How does a binder grip a surface where greasy and charged side chains sit side by side? The site on our target, an XRE-family transcriptional regulator from Comamonadaceae, mixes the two across helix and loop. Covering hydrocarbon is usually rewarded, while taking water away from a charge carries a cost unless a partner replaces it.

Target sequence: MPRVVANKPQPRDSASGKELERLQQAFGEHLRALRHDRLITIEQLAELAGLHPNYVGSVERGERNLSLFNIWRLAGGLEVSVSQLVETLPARVVKRVRRAG

Starting nanobody: EVQLVESGGGLVQPGGSLRLSCAASGGSIESGPVGWFRQAPGKEREFVAAINIRLGRTAYADSVKGRFTISADNSKNTAYLQMNSLKPEDTAVYYCAKRSTGLALDWGQGTLVTVSS

Here is the predicted structure of the unmutated complex.
């Protein structure tokens, strides 16, 4: 049973790595705020979501790129929708390809 | 269902200390987590600290770690927040809250803490 695995994806360039870090930090901060607002501990959220407490702690610290399944489990544990759980994530700005024409 | 009454607020100089009390009636503080929140003028209410007596667990906001300590005395049905090394940024109304059934909270009326030279 994994306790703590601080595996960041290994981006091919520094821009992808910074995007990932920003995303993970934003999610973790929002998760912590929602948990605090409900007066529950990391262990209690982990129990409610069916996840390991070390994993939940690492998510809150911005150290995890979560699966959709785990986002869904966390939302259920907090009694919020998935959309509420992800609402603070930053928008990704993508370069547009100019059309010839 | 559970009534919470905060006390211990007041005016204190930076670097000083205060102890807040949250006396519960109509239910036991062991029945669920008890916590402290605070609200500064013009700001959103924020989490400060929590204790789950039955599980033996505490949690603190990063801004207060190492300076504030939450505790409880079951014989007095009371939770405490010891606040040391106070800063002007700690000025707020402090609220005690207790989780009831589900995720809903019961709230106290609040006690004002002012940190000012």
């Amino acid at each position: 049973m994994p306790r703590v695995v601080a595996n960041k994806p290994q981006p091919r360039d520094s821009a992808s790595g910074k995007e990932l870090e920003r995303l993970q930090q934003a999610f973790g901060e929002h998760l912590r705020a929602l948990r605090h607002d409900r007066l529950i501990t990391i262990e209690q959220l982990a129990e409610l979501a069916g996840l390991h407490p070390n994993y939940v702690g690492s998510v809150e610290r911005g150290e995890r790129n979560l699966s959709l399944f785990n986002i869904w489990r966390l939302a259920g544990g907090l009694e919020v929708s998935v959309s509420q759980l992800v609402e603070t994530l930053p928008a990704r700005v993508v370069k547009r390809v100019r059309r010839a024409g | 269902e559970v009534q919470l009454v905060e006390s211990g607020g007041g005016l204190v100089q930076p670097g000083g200390s205060l102890r807040l009390s949250c006396a519960a009636s109509g239910g036991s503080i062991e029945s669920g987590p008890v916590g402290w929140f605070r609200q500064a003028p013009g700001k959103e209410r924020e989490f400060v600290a929590a204790i789950n007596i039955r599980l033996g667990r505490t949690a603190y906001a990063d801004s207060v770690k190492g300076r504030f300590t939450i505790s409880a005395d079951n014989s007095k049905n009371t939770a405490y927040l010891q606040m040391n090394s106070l800063k002007p940024e700690d000025t707020a109304v402090y609220y005690c809250a207790k989780r009831s059934t589900g995720l809903a909270l019961d709230w106290g009326q609040g006690t004002l803490v002012t940190v000012s030279s």

Numbering runs sequentially along each chain, with no antibody scheme. Every structure and verdict here comes from computation, and no affinity is measured.

The target offers Leu39, Ile40, Thr41 and Glu79 in loops, with His36, Asp37, Arg38, Glu43, Gln44 and Leu78 among their helical neighbours. Each candidate is compared with the parent, the best design so far, which at first is the starting nanobody. All substitutions are in the binder.

## Candidate 1

Val34 and Gly35 in CDR1 and Ala97 in CDR3 graze target Leu39, while Arg99 in CDR3 rests on target Ile40. Is Val34Tyr + Gly35Tyr + Ala97Lys + Arg99Asp likely to make the binder stickier?

Result: No, likely less sticky. No reliable pose emerges. Two aromatic rings and a lysine may crowd the space around target Leu39, but the charge reversal could matter too.

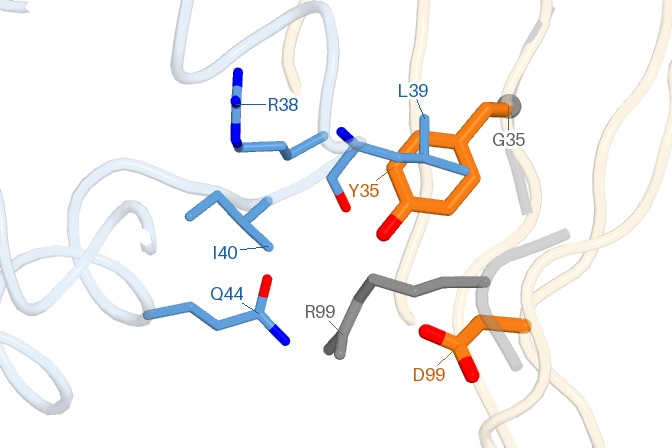
Arg99Asp and Gly35Tyr overlaid on the parent's pose near target Leu39 and Ile40, with old side chains gray, new ones orange and target residues blue. The close-ups each come from a single predicted structure, whose polar contacts are dashed; the text goes by what most predictions agree on, which may be fewer bonds.

## Candidate 2

Arg57 in CDR2 lies against target Glu43 in a salt bridge, and Leu105 in CDR3 contacts target Leu39. Is Arg57Lys + Leu105Pro predicted to be better, worse or a tie?

Result: Worse, with no dependable placement. Lysine keeps the charge, whereas proline shortens a hydrophobic contact and constrains the backbone, making it the more natural suspect.

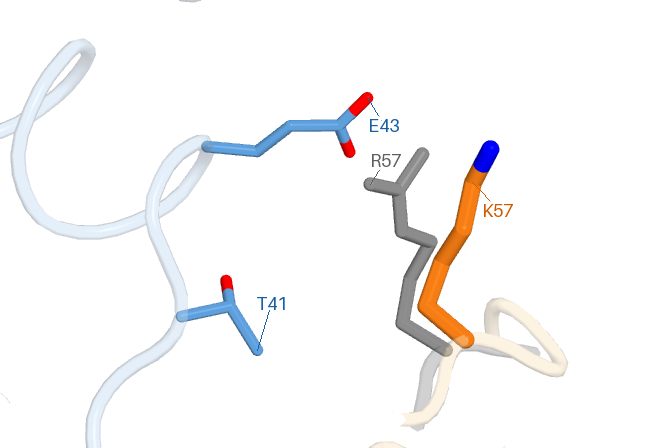
Arg57Lys superimposed on the parent's pose beside target Thr41 and Glu43.

## Candidate 3

Binder Val34 and Gly35 sit at the fringe of target Leu39. What happens to predicted binding with Val34Ser + Gly35Ile?

Result: It gets weaker, and the docking is uncertain. Serine may remove support from the nanobody's core, or isoleucine may not fit where glycine has only a hydrogen.

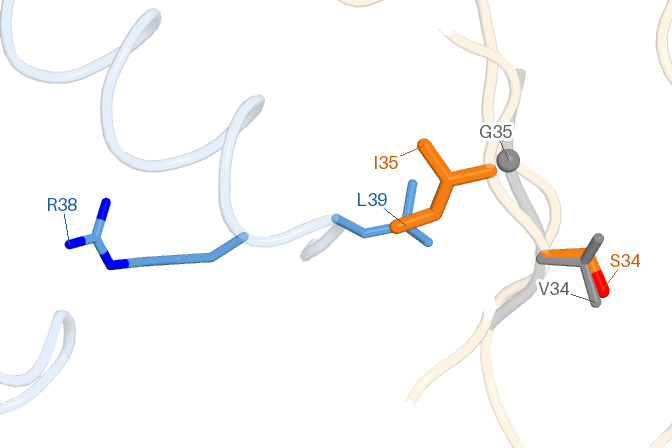
Gly35Ile and Val34Ser placed on the parent's pose near target Arg38 and Leu39.

## Candidate 4

In CDR3, Lys98 brushes target Leu39, and Leu103 lies against target Arg38, Leu78 and Glu79. Does Lys98Leu + Leu103Phe weaken or strengthen modelled binding?

Result: It weakens it, leaving no trustworthy pose. Both newcomers are hydrophobic, so extra grease alone is not enough. A flat ring may fit poorly where leucine sits.

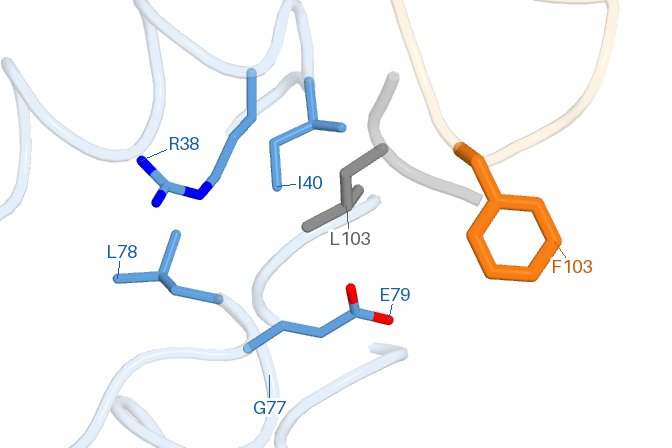
Leu103Phe overlaid on the parent's pose among target Arg38, Leu78 and Glu79.

## Candidate 5

Binder Pro33 in CDR1 presses on target Leu39, which Gly35 and CDR2's Ala50 only skim. Leu103 meets target Arg38, Leu78 and Glu79. How would Pro33His + Gly35Arg + Ala50Leu + Leu103Ile change engagement?

Result: Predicted engagement weakens, and the complex is unresolved. Arginine beside a target leucine could mean burying an unpaired charge, though any of the four may contribute.

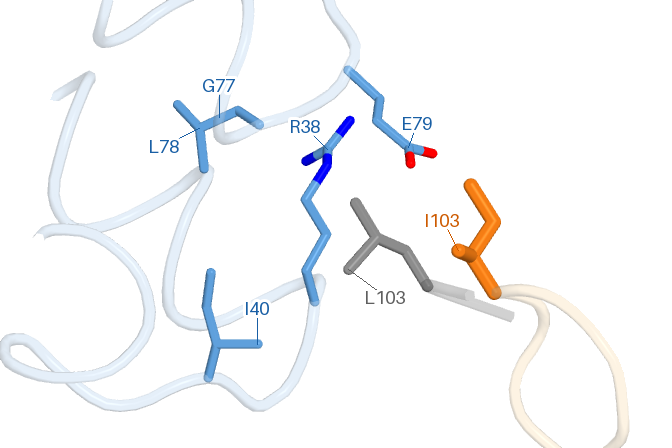
Leu103Ile set on the parent's pose beside target Arg38, Leu78 and Glu79.

## Candidate 6

Asn52 in CDR2 lightly touches target Gln44, and binder Leu103 has target Arg38, Leu78 and Glu79 as partners. Is Asn52Leu + Leu103Arg likely to make the binder stickier?

Result: No, likely less sticky, with no convincing pose. Arginine could in principle pair with target Glu79, but it may also repel target Arg38 and cover target Leu78 poorly.

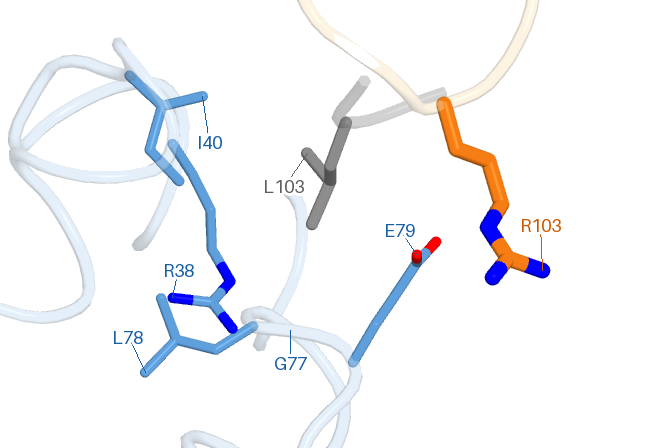
Leu103Arg superimposed on the parent's pose near target Arg38, Leu78 and Glu79.

## Candidate 7

Binder Gly35 just reaches target Leu39, as Asn52 does target Gln44. Would the prediction rate Gly35Asn + Asn52Gly better, worse or a tie?

Result: Worse, and no position for the binder is secure. The parent's faint contacts explain little, although this is another setback involving a side chain added at binder position 35.

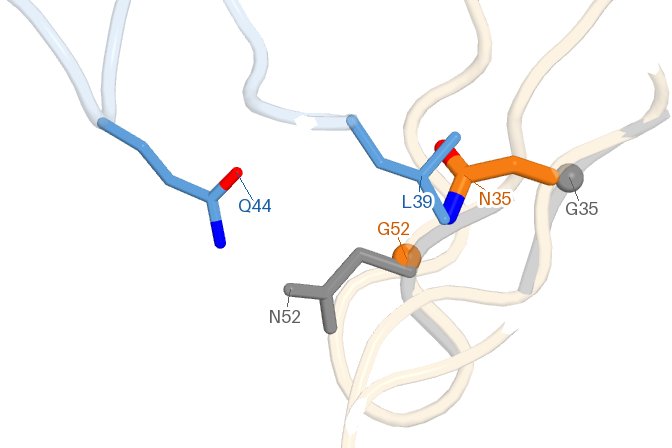
Asn52Gly and Gly35Asn placed on the parent's pose near target Leu39 and Gln44.

## Candidate 8

Binder Val34 grazes target Leu39. In CDR2, Ile53 has no lasting contact, Leu55 brushes target Gln44, and Arg57 bridges to target Glu43. What happens to predicted binding with Val34Ile + Ile53Val + Leu55Ala + Arg57Thr?

Result: It is roughly unchanged, so the parent stays. Ile34 still grazes target Leu39, and none of the three new CDR2 residues holds a contact. The salt bridge appears dispensable, perhaps because water competes well for exposed charges.

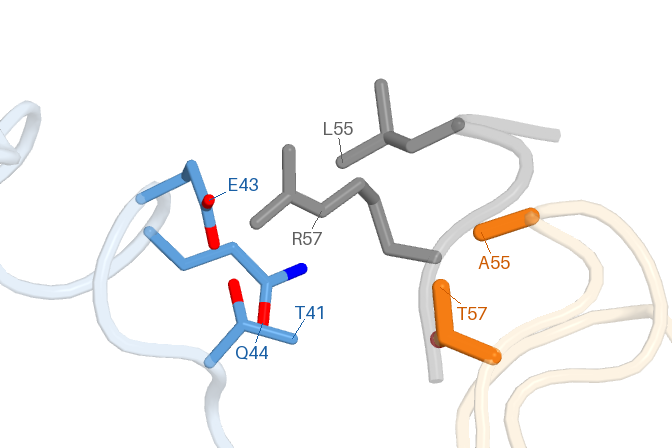
Arg57Thr and Leu55Ala beside target Thr41, Glu43 and Gln44.

## Candidate 9

Binder Gly35, Ala50 and Ala97 border target Leu39, and Asn52 borders target Gln44, all loosely. Does Gly35Val + Ala50Val + Asn52Thr + Ala97Ile weaken or strengthen computed binding?

Result: It weakens it, and no clear pose forms. All four new side chains branch close to the backbone, and together they may overfill the space the target's loop needs.

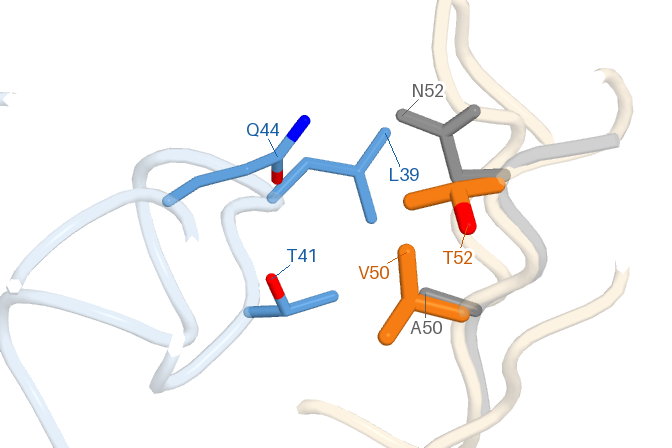
Asn52Thr and Ala50Val overlaid on the parent's pose near target Leu39, Thr41 and Gln44.

## Candidate 10

Binder Pro33 contacts target Leu39 and Gly35 skims it. Arg57 pairs with target Glu43, while Leu103 meets target Arg38, Leu78 and Glu79. How would Pro33Ile + Gly35Val + Arg57Lys + Leu103Phe change engagement?

Result: Modelled engagement weakens, without a credible arrangement. Each of these positions has figured in an earlier loss, so the blame cannot be assigned.

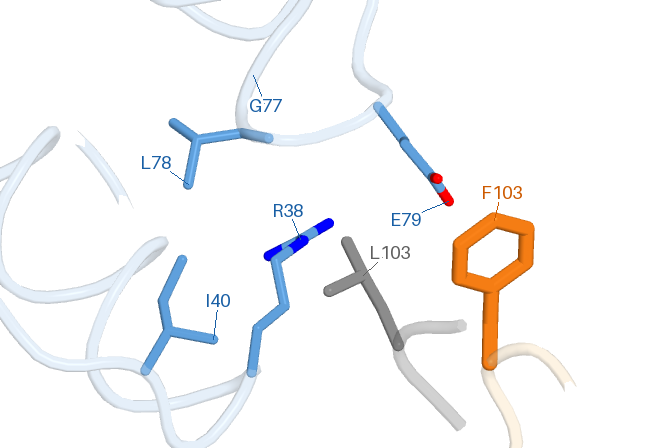
Leu103Phe set on the parent's pose among target Arg38, Leu78 and Glu79.

## Candidate 11

Binder Ala50 skims target Leu39 and Asn52 skims target Gln44, while Gly32 in CDR1 and Ser100 in CDR3 make no regular contact. Is Gly32Asn + Ala50Leu + Asn52Asp + Ser100Lys likely to make the binder stickier?

Result: Yes, likely far stickier, and this becomes the parent. Leu50 packs against target Leu39 and Asp52 against target Thr41, while Asn32 and Lys100 make no stable contact.

Unchanged residues adjust too. Binder Arg99 now hydrogen-bonds to the target's Leu39 backbone and to Gln44, Ala59 meets target His36, and Leu103 lets go of target Arg38. Fuller burial of the target leucine, with hydrogen bonds to align it, plausibly explains the gain, though no substitution is isolated. Candidate 5 also carries Ala50Leu, so context matters.

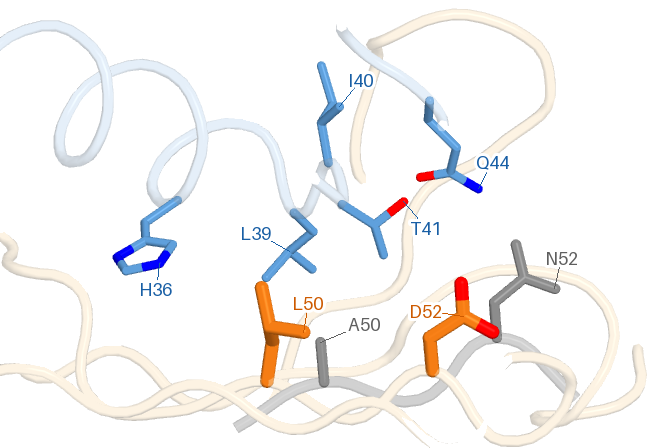
Ala50Leu and Asn52Asp beside target Leu39, Thr41 and Gln44.

## Candidate 12

In the new parent, Gly35 still borders target Leu39, and Leu103 rests on target Ile40, Leu78 and Glu79. Is Gly35Trp + Leu103Ile predicted to be better, worse or a tie?

Result: Far worse, with no reliable pose. Tryptophan probably finds no room in place of glycine, and isoleucine's different branching may also spoil the fit.

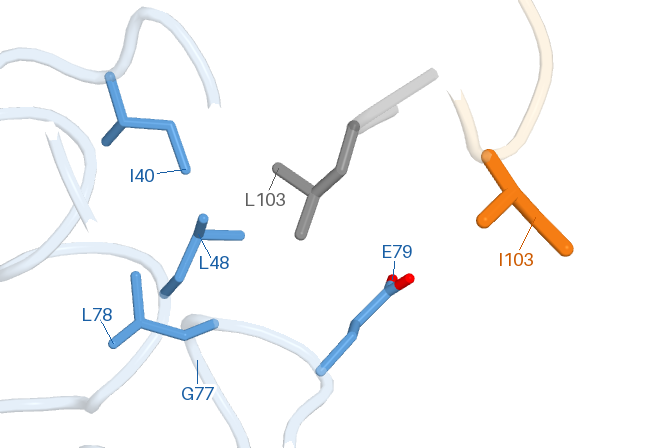
Leu103Ile superimposed on the parent's pose near target Ile40, Leu78 and Glu79.

## Candidate 13

Binder Leu50, Arg99 and Leu105 all press on target Leu39, with Arg99 also bonding to its backbone and to target Gln44. Leu103 covers target Ile40, Leu78 and Glu79. What happens to predicted binding with Leu50Trp + Arg99Met + Leu103Met + Leu105Glu?

Result: It gets much weaker, and the docking is doubtful. Methionine cannot supply arginine's hydrogen bonds, tryptophan adds bulk, and glutamate brings charge to a greasy contact. Any of these could be responsible.

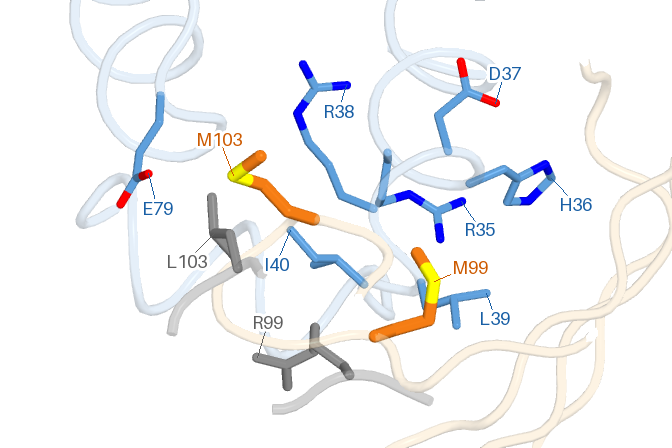
Leu103Met and Arg99Met placed on the parent's pose near target Leu39, Ile40 and Glu79.

## Candidate 14

Binder Leu55 now lies against target Thr41, while Ala104 in CDR3 has no consistent partner. Does Leu55Gly + Ala104Ser weaken or strengthen modelled binding?

Result: It strengthens it, and both substitutions pass into the parent. Neither Gly55 nor Ser104 holds a target contact, so contacts do not explain the gain. Glycine may let the CDR2 turn relax.

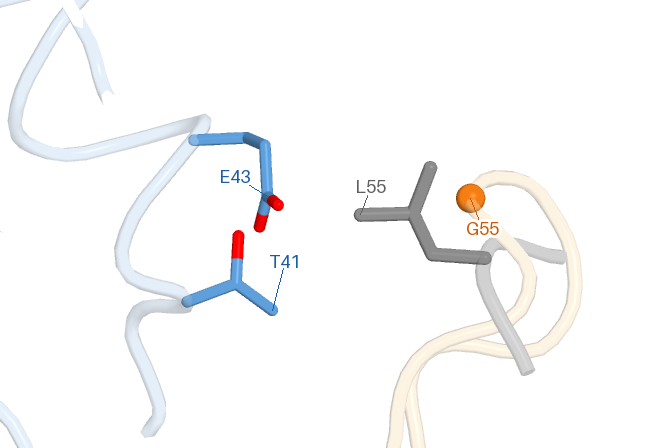
Leu55Gly near target Thr41 and Glu43.

## Candidate 15

Binder Val34 grazes target Leu39, and Leu50 sits snugly against it. How would Val34Ile + Leu50Ala change engagement?

Result: Predicted engagement weakens. Ile34 keeps a faint touch, but Ala50 scarcely reaches target Leu39. Since Val34Ile also appears in candidate 8's tie, the lost leucine packing is the likelier cause.

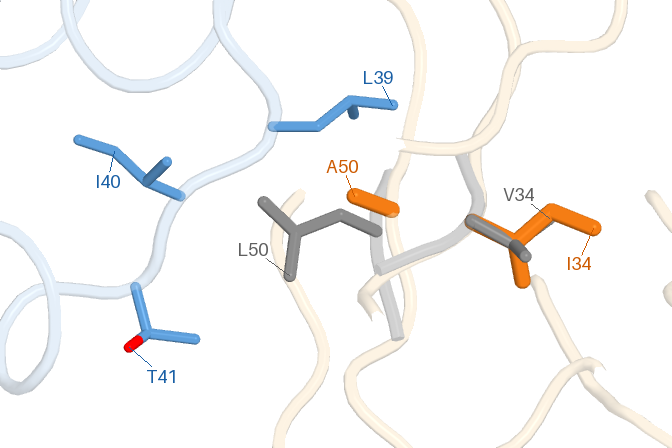
Leu50Ala and Val34Ile around target Leu39, Ile40 and Thr41.

## Candidate 16

Binder Leu103 covers target Ile40, Leu78 and Glu79, and Leu105 flanks target Leu39. Is Leu103His + Leu105Glu likely to make the binder stickier?

Result: No, likely far less sticky. His103 retains only target Glu79, and Glu105 merely brushes target Asp37, Arg38 and Leu39. Binder Phe47 loses target Leu39, and Arg99's backbone hydrogen bond moves from target Leu39 to Arg38. Polar replacements seem to uncover the hydrophobic patch and shift the whole grip.

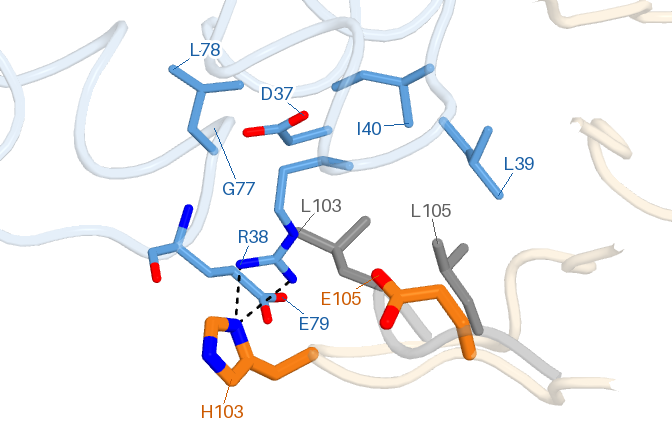
Leu103His and Leu105Glu near target Arg38, Leu39, Ile40 and Glu79.

## Candidate 17

Binder Val34 remains at the edge of target Leu39, and Arg57 still leans on target Glu43 in a salt bridge. Would the prediction rate Val34Ile + Arg57Ser better, worse or a tie?

Result: Better, and both are kept. Ile34 still only grazes target Leu39, Ser57 brushes target Thr41 and Glu43, and binder Pro33 gains packing against target Gln44. A smaller residue at the rim, or a fuller core, may let CDR1 settle closer, but the two cannot be separated.

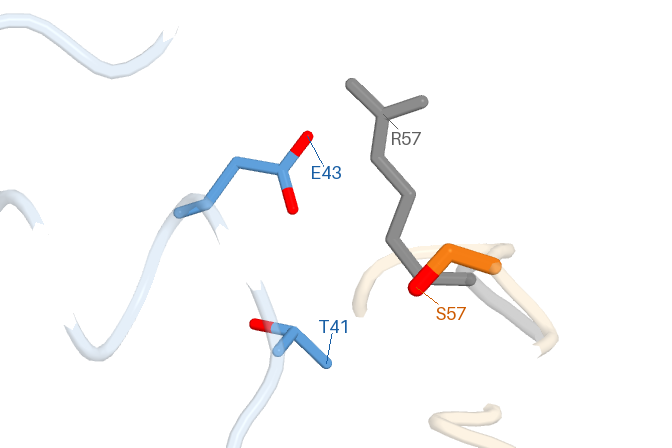
Arg57Ser beside target Thr41 and Glu43.

## What this target wants

Candidate 17 is the best design overall, predicted to bind far better than the start and with a confidently modelled interface. It carries Gly32Asn + Val34Ile + Ala50Leu + Asn52Asp + Leu55Gly + Arg57Ser + Ser100Lys + Ala104Ser.

Final nanobody: EVQLVESGGGLVQPGGSLRLSCAASGGSIESNPIGWFRQAPGKEREFVALIDIRGGSTAYADSVKGRFTISADNSKNTAYLQMNSLKPEDTAVYYCAKRKTGLSLDWGQGTLVTVSS

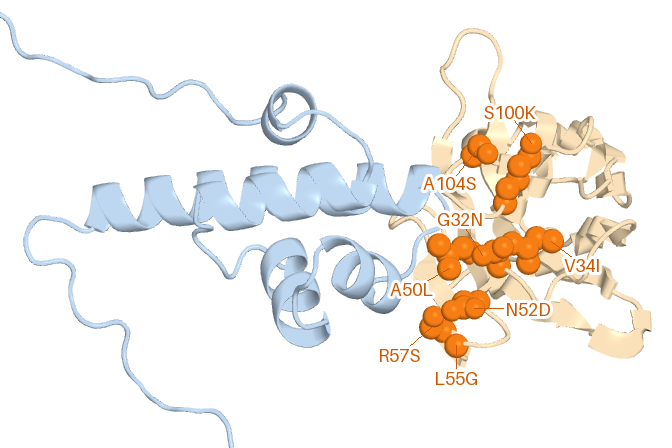
The final complex, with the target pale blue, the binder pale orange and side chains that differ from the start as orange spheres.

The predictions favor a hydrophobic cradle for target Leu39, built from binder Pro33, Leu50 and Leu105 with framework Phe37 and Phe47. They also favor leucine at binder position 103, covering target Ile40, Leu78 and Glu79. The polar anchor is binder Arg99, hydrogen-bonded to the target's Leu39 backbone and Gln44, with binder Asp52 resting against target Thr41. Small residues suffice at binder positions 55 and 57, and the salt bridge to target Glu43 appears optional.

The predictions disfavor shrinking Leu50 to alanine and putting polar or charged groups in place of the CDR3 leucines. Every candidate that replaces binder Gly35, Arg99, Leu103 or Leu105 fares worse, always alongside other substitutions, so the cautious course is to keep all four.